# Strand pairing and side-chain packing on EACC1

An exposed β-strand poses a chemical problem for a binder. Its backbone offers hydrogen bonds, but water offers those too, and any partner must also accommodate the charged and greasy side chains nearby. That was the problem at this site on EACC1, an effector-associated constant component from Pseudonocardiaceae, and the binder was a 64-residue miniprotein. Every structure and binding effect here was predicted, and none was measured.

Target sequence: MDIAVSVNDPALQESLLDWLRGDPELRPAVRKRYAAPKPGELGTIADAIMISVGSGGALTVLASAVKAWVQRPRGKHVVVRVSRGDRVAEIDAERVGSEDIEAILDRVFREDESA

Starting binder: NKLILERFGITFISRKELEKLFDYFKKEYGGNEEYQKIYEEFKKAKDGFEILYVAKKLRDLVQQ

In the starting model, the binder's strand paired with target V88 and E90, while its third helix lay against the target's sheet. A script chose the changes, applying each set to the best design so far.

## The paired strand and its flanks

The first design changed R to Q at position 15 and K to P at position 56. Binder R15 had made a backbone hydrogen bond and a salt bridge with target D86, and K56 had paired with target E90, close to the like-charged R81. The design ranked far worse, with no reliable pose. Both salt-bridging charges were gone and proline tends to break helices, so either change could have been responsible.

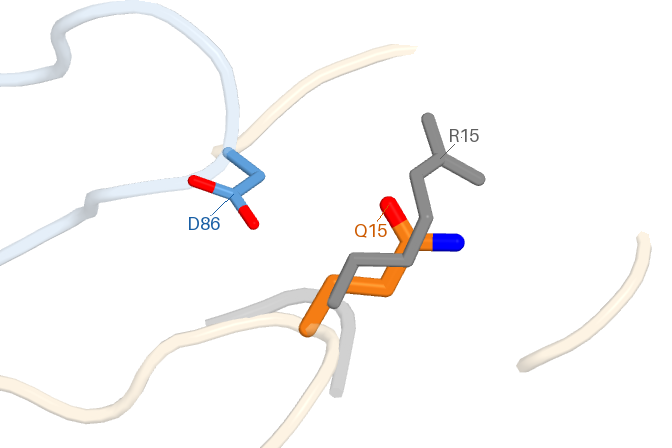
R to Q at position 15 near target D86, with the old side chain gray, the new one orange and target residues blue. These views use one predicted model apiece and draw its polar contacts as dashes; some don't hold up in repeat predictions, and the text doesn't count them.

Next came E to S at position 6, F to N at 8, F to L at 12 and E to L at 41. Of these, only F12 had steady contacts, against target R87, R107 and V108. Computed binding went up, making this the best design so far.

L12 lay against target R87, A89 and R107, L41 met target L42, and N8 grazed R95, V96 and D100, while S6 made no steady contact. Binder G9 gained a backbone hydrogen bond to target D92, and binder I10 settled against D100 and I104. Longer strand pairing and new hydrophobic contact plausibly helped, though no single change could be credited.

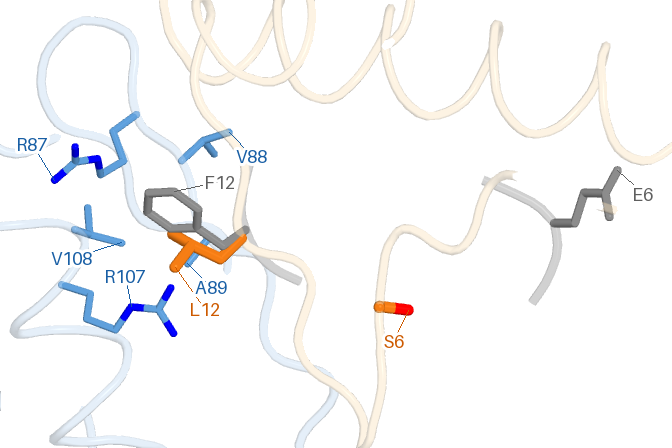
F to L at position 12 and E to S at 6, with target R87, A89, R107 and V108.

## The helix against the sheet

With those changes kept, the next design took S to A at position 14, R to N at 15, F to M at 49 and V to W at 54. S14 had touched target R87, R15 had held D86, and V54 had met L42. F49 had covered target A4, V5, S6, I45, R81 and S83. The modelled interface deteriorated sharply, and the binder could not be placed with confidence. Losing the flat ring or the salt bridge were likely causes, as was crowding from tryptophan.

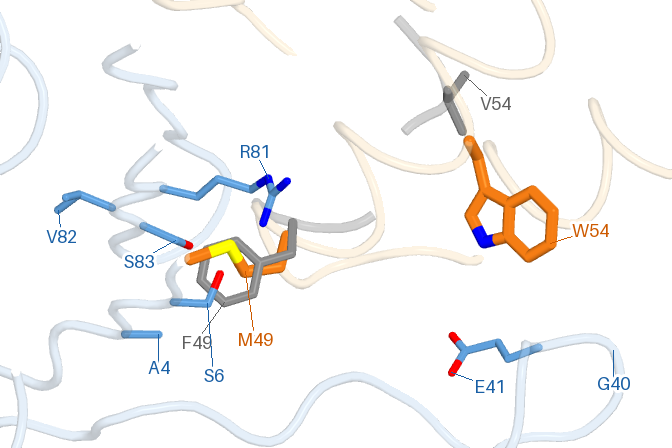
F to M at position 49 and V to W at 54, with target residues including A4, S6, R81 and S83.

Another design combined I to K at position 13, K to S at 46, G to P at 48 and E to D at 50. The backbones of I13 and G48 had bonded to target V88 and G85, respectively. K46 had paired with target E41 near target K38, and E50 had rested on L42 and T44. This one came out far behind in the prediction and had no dependable pose. Proline lacks an amide hydrogen and is bulkier than glycine, making it one suspect among several.

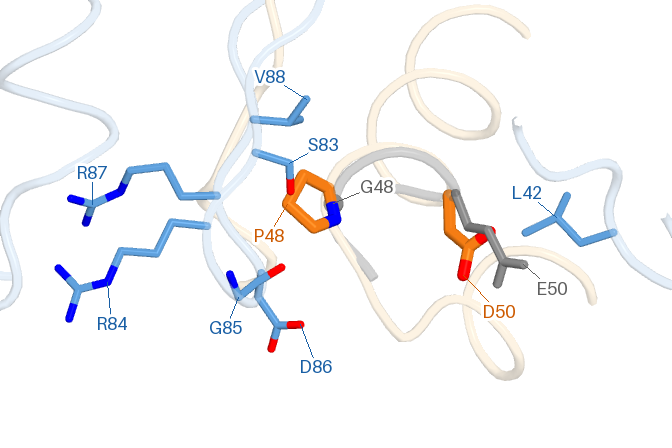
G to P at position 48 and E to D at 50, laid onto the earlier design's pose, with target L42, S83, G85 and D86.

## Strand and helix side chains

I to V at position 13 was paired with Q to N at 63. I13 had joined target V88 through its backbone, and Q63 had no steady partner. The design ranked far higher and became the best design so far. V13 kept the same hydrogen bond, N63 stayed clear of the target, and binder L12 lost contact with target R87. These contacts did not explain the gain. Valine suits strands and may have fitted the binder's own fold better, but it was not tested alone.

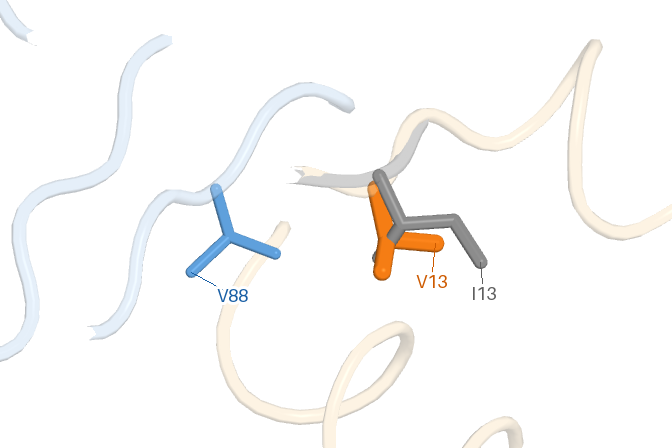
I to V at position 13, beside target V88.

On this new background, D became S at position 47 and F became Q at 49. D47 had only brushed target R33, G85 and D86, whereas F49's patch now included V88 as well. Computed binding fell steeply, and no trustworthy pose emerged. A polar amide was probably a poor substitute for a ring lying over small side chains and the aliphatic stem of an arginine, although the serine may have contributed.

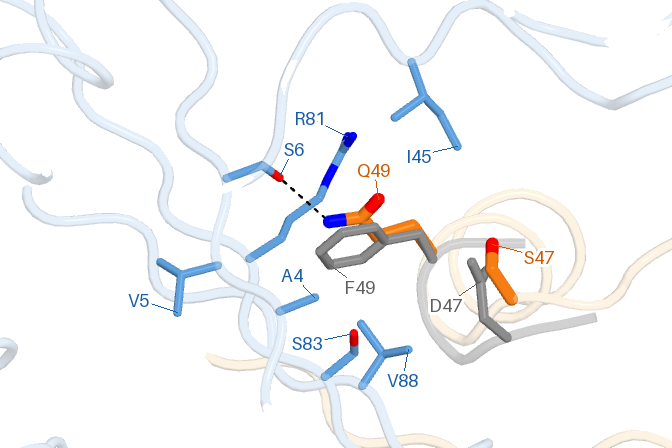
F to Q at position 49 and D to S at 47, with target A4, V5, S6, I45, R81, S83 and V88.

## The loops around the site

The next set was L to V at position 12, L to D at 41, D to E at 47 and E to R at 50. L12 had lain against target A89 and R107, and D47 had made only glancing contacts. L41 and E50 had both touched target L42, with E50 also hydrogen-bonded to T44. The design ranked much lower.

V12 met target I104 instead, and E47 remained peripheral. D41 and R50 merely skimmed L42, the T44 bond disappeared, and binder Y53 lost L42 too. Stripping the cover from this target leucine may have been costly.

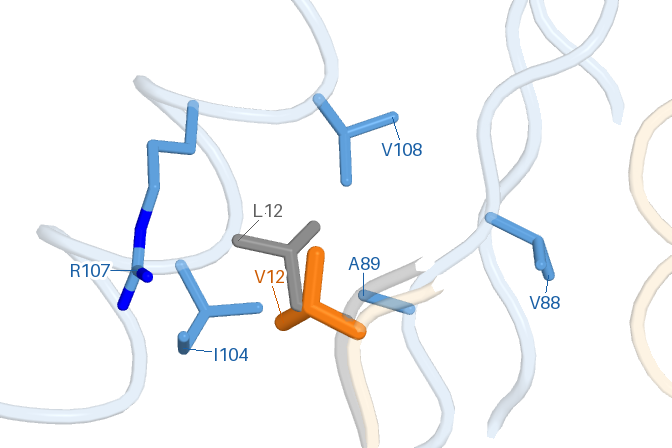
L to V at position 12, with target A89, I104, R107 and V108.

Two loop changes followed, N to Q at position 8 and D to S at 47. N8 had lightly touched target R95, V96, G97 and D100, and D47 had done the same at R33, G85 and D86. The result was a large drop in computed binding. Q8 brushed only R95, S47 only G85, and binder G48 lost its hydrogen bond to target S83. Asparagine and aspartate often shape turns and cap helices, so they may have mattered more for positioning their neighbours than for their own contacts.

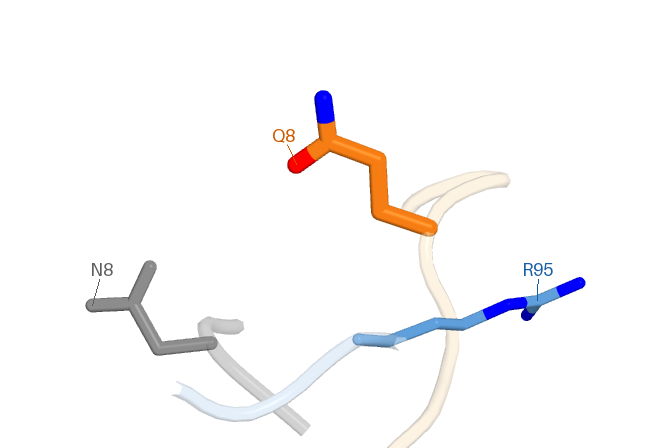
N to Q at position 8 near target R95, with the old binder laid onto the new pose.

Another pair was S to A at position 14 and E to M at 50. S14 had grazed target D86 and R87, while E50 had touched L42 and bonded to T44. In the prediction, this design came out well behind. A14 kept the same faint contacts, and M50 lay against L42 and T44 without the hydrogen bond. The hydroxyl of T44 may have preferred a good acceptor, or the binder may have needed its serine where strand turned into helix.

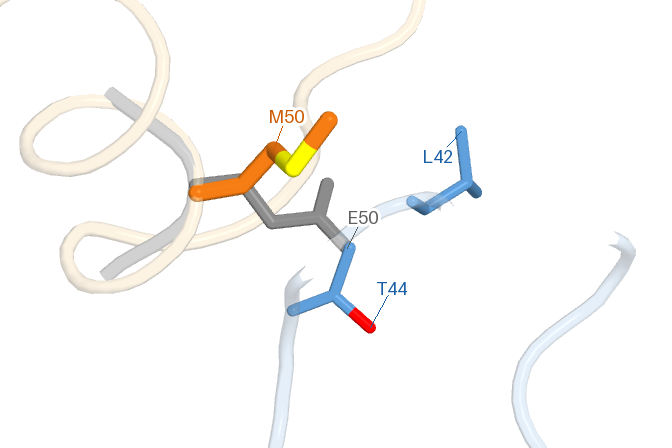
E to M at position 50, with target L42 and T44.

N to F at position 8 then came with T to I at 11. N8 had skimmed the target around V96 and D100, and T11 had paired through its backbone with E90. The modelled interface deteriorated greatly. I11 kept that pairing, F8 brushed just R95 and V96, and binder G48 again lost its bond to target S83. The contacts offered only a partial explanation, but both replacements of N8 had now coincided with that distant loss.

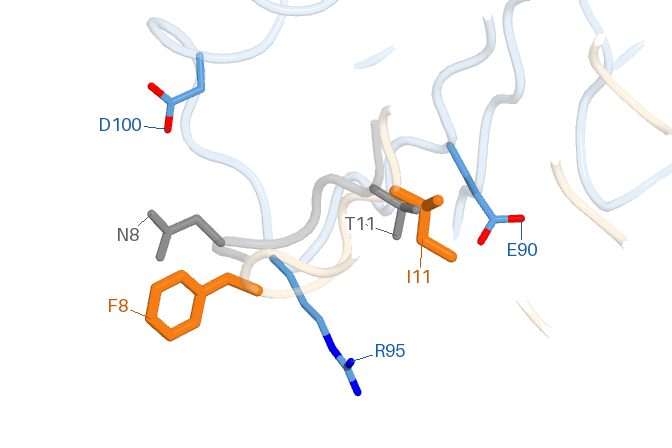
T to I at position 11 and N to F at 8, with target E90, R95 and D100.

## The start of the third helix

The following design changed I to F at position 10, G to F at 48, F to M at 49 and Y to D at 53. I10 had nestled against target V96, D100 and I104, and G48 had bonded to S83 and G85. F49 had covered the sheet, and Y53 had rested on L42 and G43. It ranked far worse, without a credible pose. A ring at 48 probably obstructed the close backbone approach, though the other changes also disturbed hydrophobic contacts.

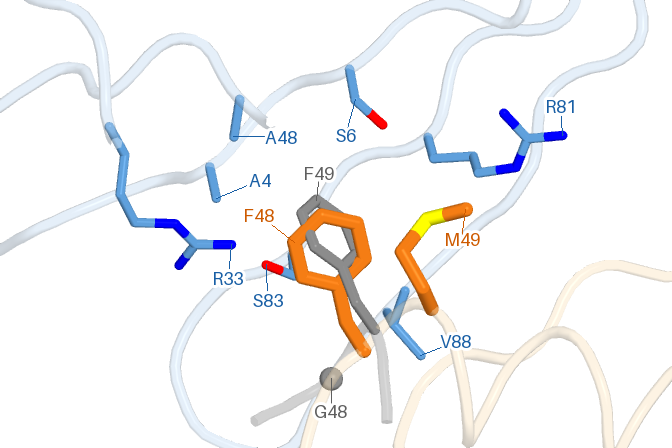
F to M at position 49 and G to F at 48, with target residues including A4, S6, R81, S83 and V88.

Next were R to F at position 15, F to L at 49, Y to M at 53 and K to G at 56. R15 and K56 had formed salt bridges with target D86 and E90, F49 had spanned its broad patch, and Y53 had touched L42 and G43. Computed binding went down by a wide margin.

F15 still contacted D86 but could not pair with its charge. L49 reached only A4, R81 and S83, while M53 and G56 had no steady partners. Binder G48 lost target G85, and binder L12 lost R107. A new salt bridge from binder D47 to target R33 apparently could not make up for all this.

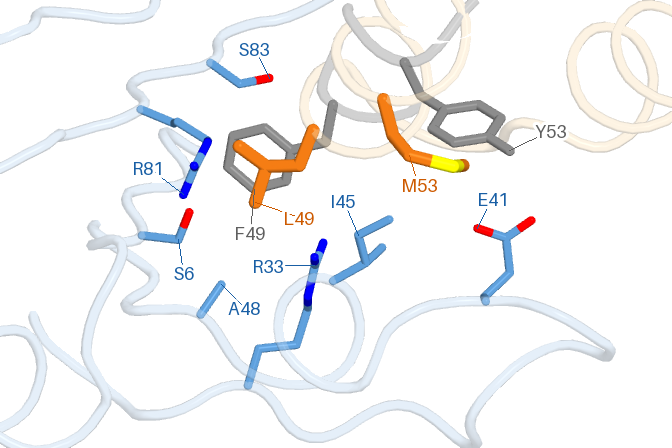
F to L at position 49 and Y to M at 53, with target residues including S6, I45, R81 and S83.

G to Y at position 48 was combined with F to I at 49, altering the residue bonded to target S83 and G85 and the ring beside it on the sheet. The design ranked far lower and yielded no convincing pose. Tyrosine likely needed room that glycine had not, and isoleucine could not supply a flat aromatic face.

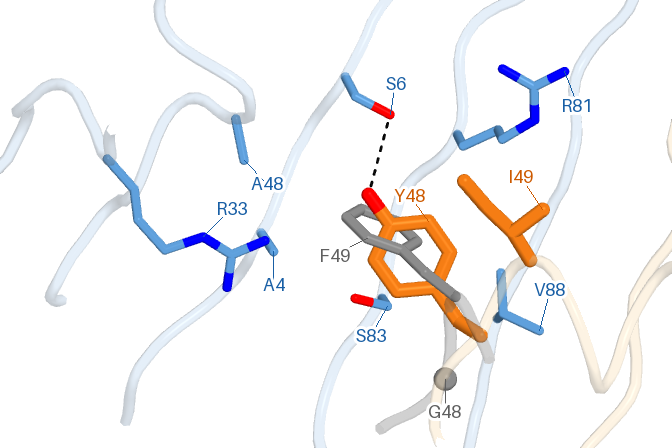
F to I at position 49 and G to Y at 48, with target residues including A4, S6, R81, S83 and V88.

G to Y at position 48 appeared again, now with G to D at 9. G9 had made a backbone bond to target D92, and G48 had held S83 and G85. The modelled interface deteriorated severely, leaving the pose uncertain. With F49 intact, the result suggested that at least one glycine was needed for its small size or flexibility. Aspartate might also have been repelled by D92.

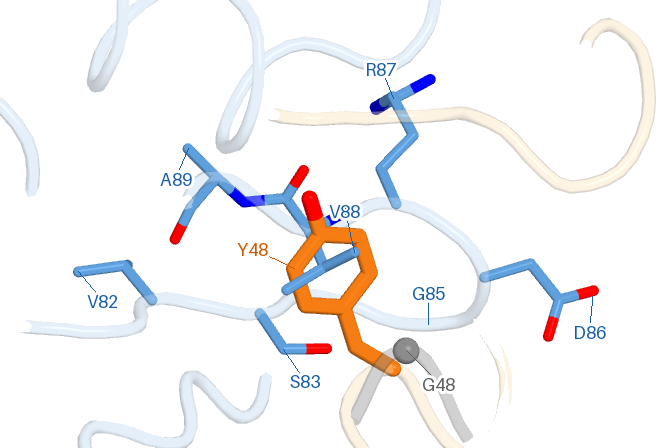
G to Y at position 48, laid onto the earlier design's pose, with target residues including S83, G85 and D86.

## Hydrophobic contacts beside charged residues

L to I at position 12 came with R to M at 15. L12 had touched target A89 and R107, and R15 had engaged D86 through both backbone and charge. The design finished far behind in the prediction. I12 kept R107 but exchanged A89 for I104, echoing the earlier valine, and M15 stayed against D86 without a salt bridge. The missing charge was a likely cause, consistent with every replacement of R15, though branching close to the backbone at 12 may also have hurt.

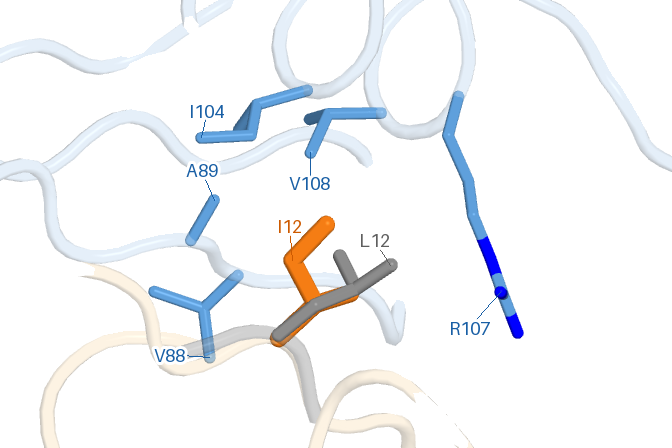
L to I at position 12, with target A89, I104, R107 and V108.

L to E at position 52 was tried with Y to Q at 53. L52 had sat against target R81, V88 and E90, and Y53 against L42 and G43. Computed binding dropped heavily, and no pose could be trusted. Although R81 offered a positive partner, glutamate would have been partly buried beside V88 and the like-charged E90, and glutamine probably covered L42 less well than a ring.

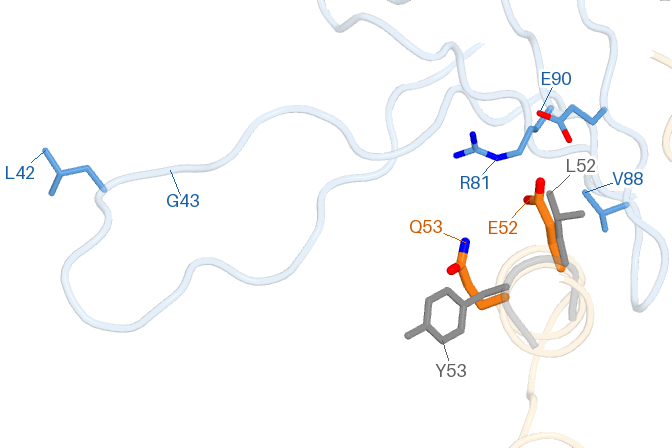
L to E at position 52 and Y to Q at 53, with target L42, G43, R81, V88 and E90.

## What the target wants

The overall best was the design that added V13 and N63 to the earlier S6, N8, L12 and L41. It ranked far better than the start, with a confidently predicted interface.

Final binder: NKLILSRNGITLVSRKELEKLFDYFKKEYGGNEEYQKIYELFKKAKDGFEILYVAKKLRDLVNQ

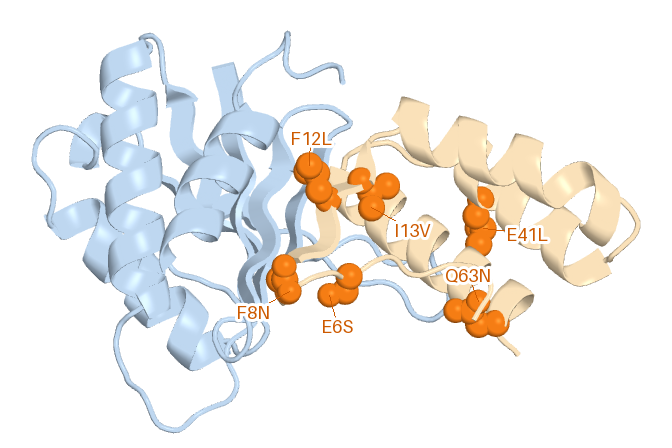
The whole final complex, with the target pale blue, the binder pale orange and side chains that differ from the start as orange spheres.

Because changes always came in groups, individual preferences remain inferences. The predictions favored a binder strand whose G9, T11 and V13 paired with target D92, E90 and V88, with hydrophobic I10 and L12 against the neighbouring target surface. They favored positive side chains at binder positions 15 and 56, facing target D86 and E90.

On the binder's third helix, the models preferred glycine at 48 for close approach to target S83 and G85, phenylalanine at 49 across the sheet, and leucine at 52 against V88. Binder L41, E50 and Y53 gathered around target L42, with the glutamate also bonding to T44.

The predictions argued against adding bulk at binder position 48, replacing the ring at 49, putting polar groups at 52 and 53, removing the charge at 15, or using β-branched residues at 12. They also favored leaving the binder's N8 and D47 alone, however light their contacts with the target appeared.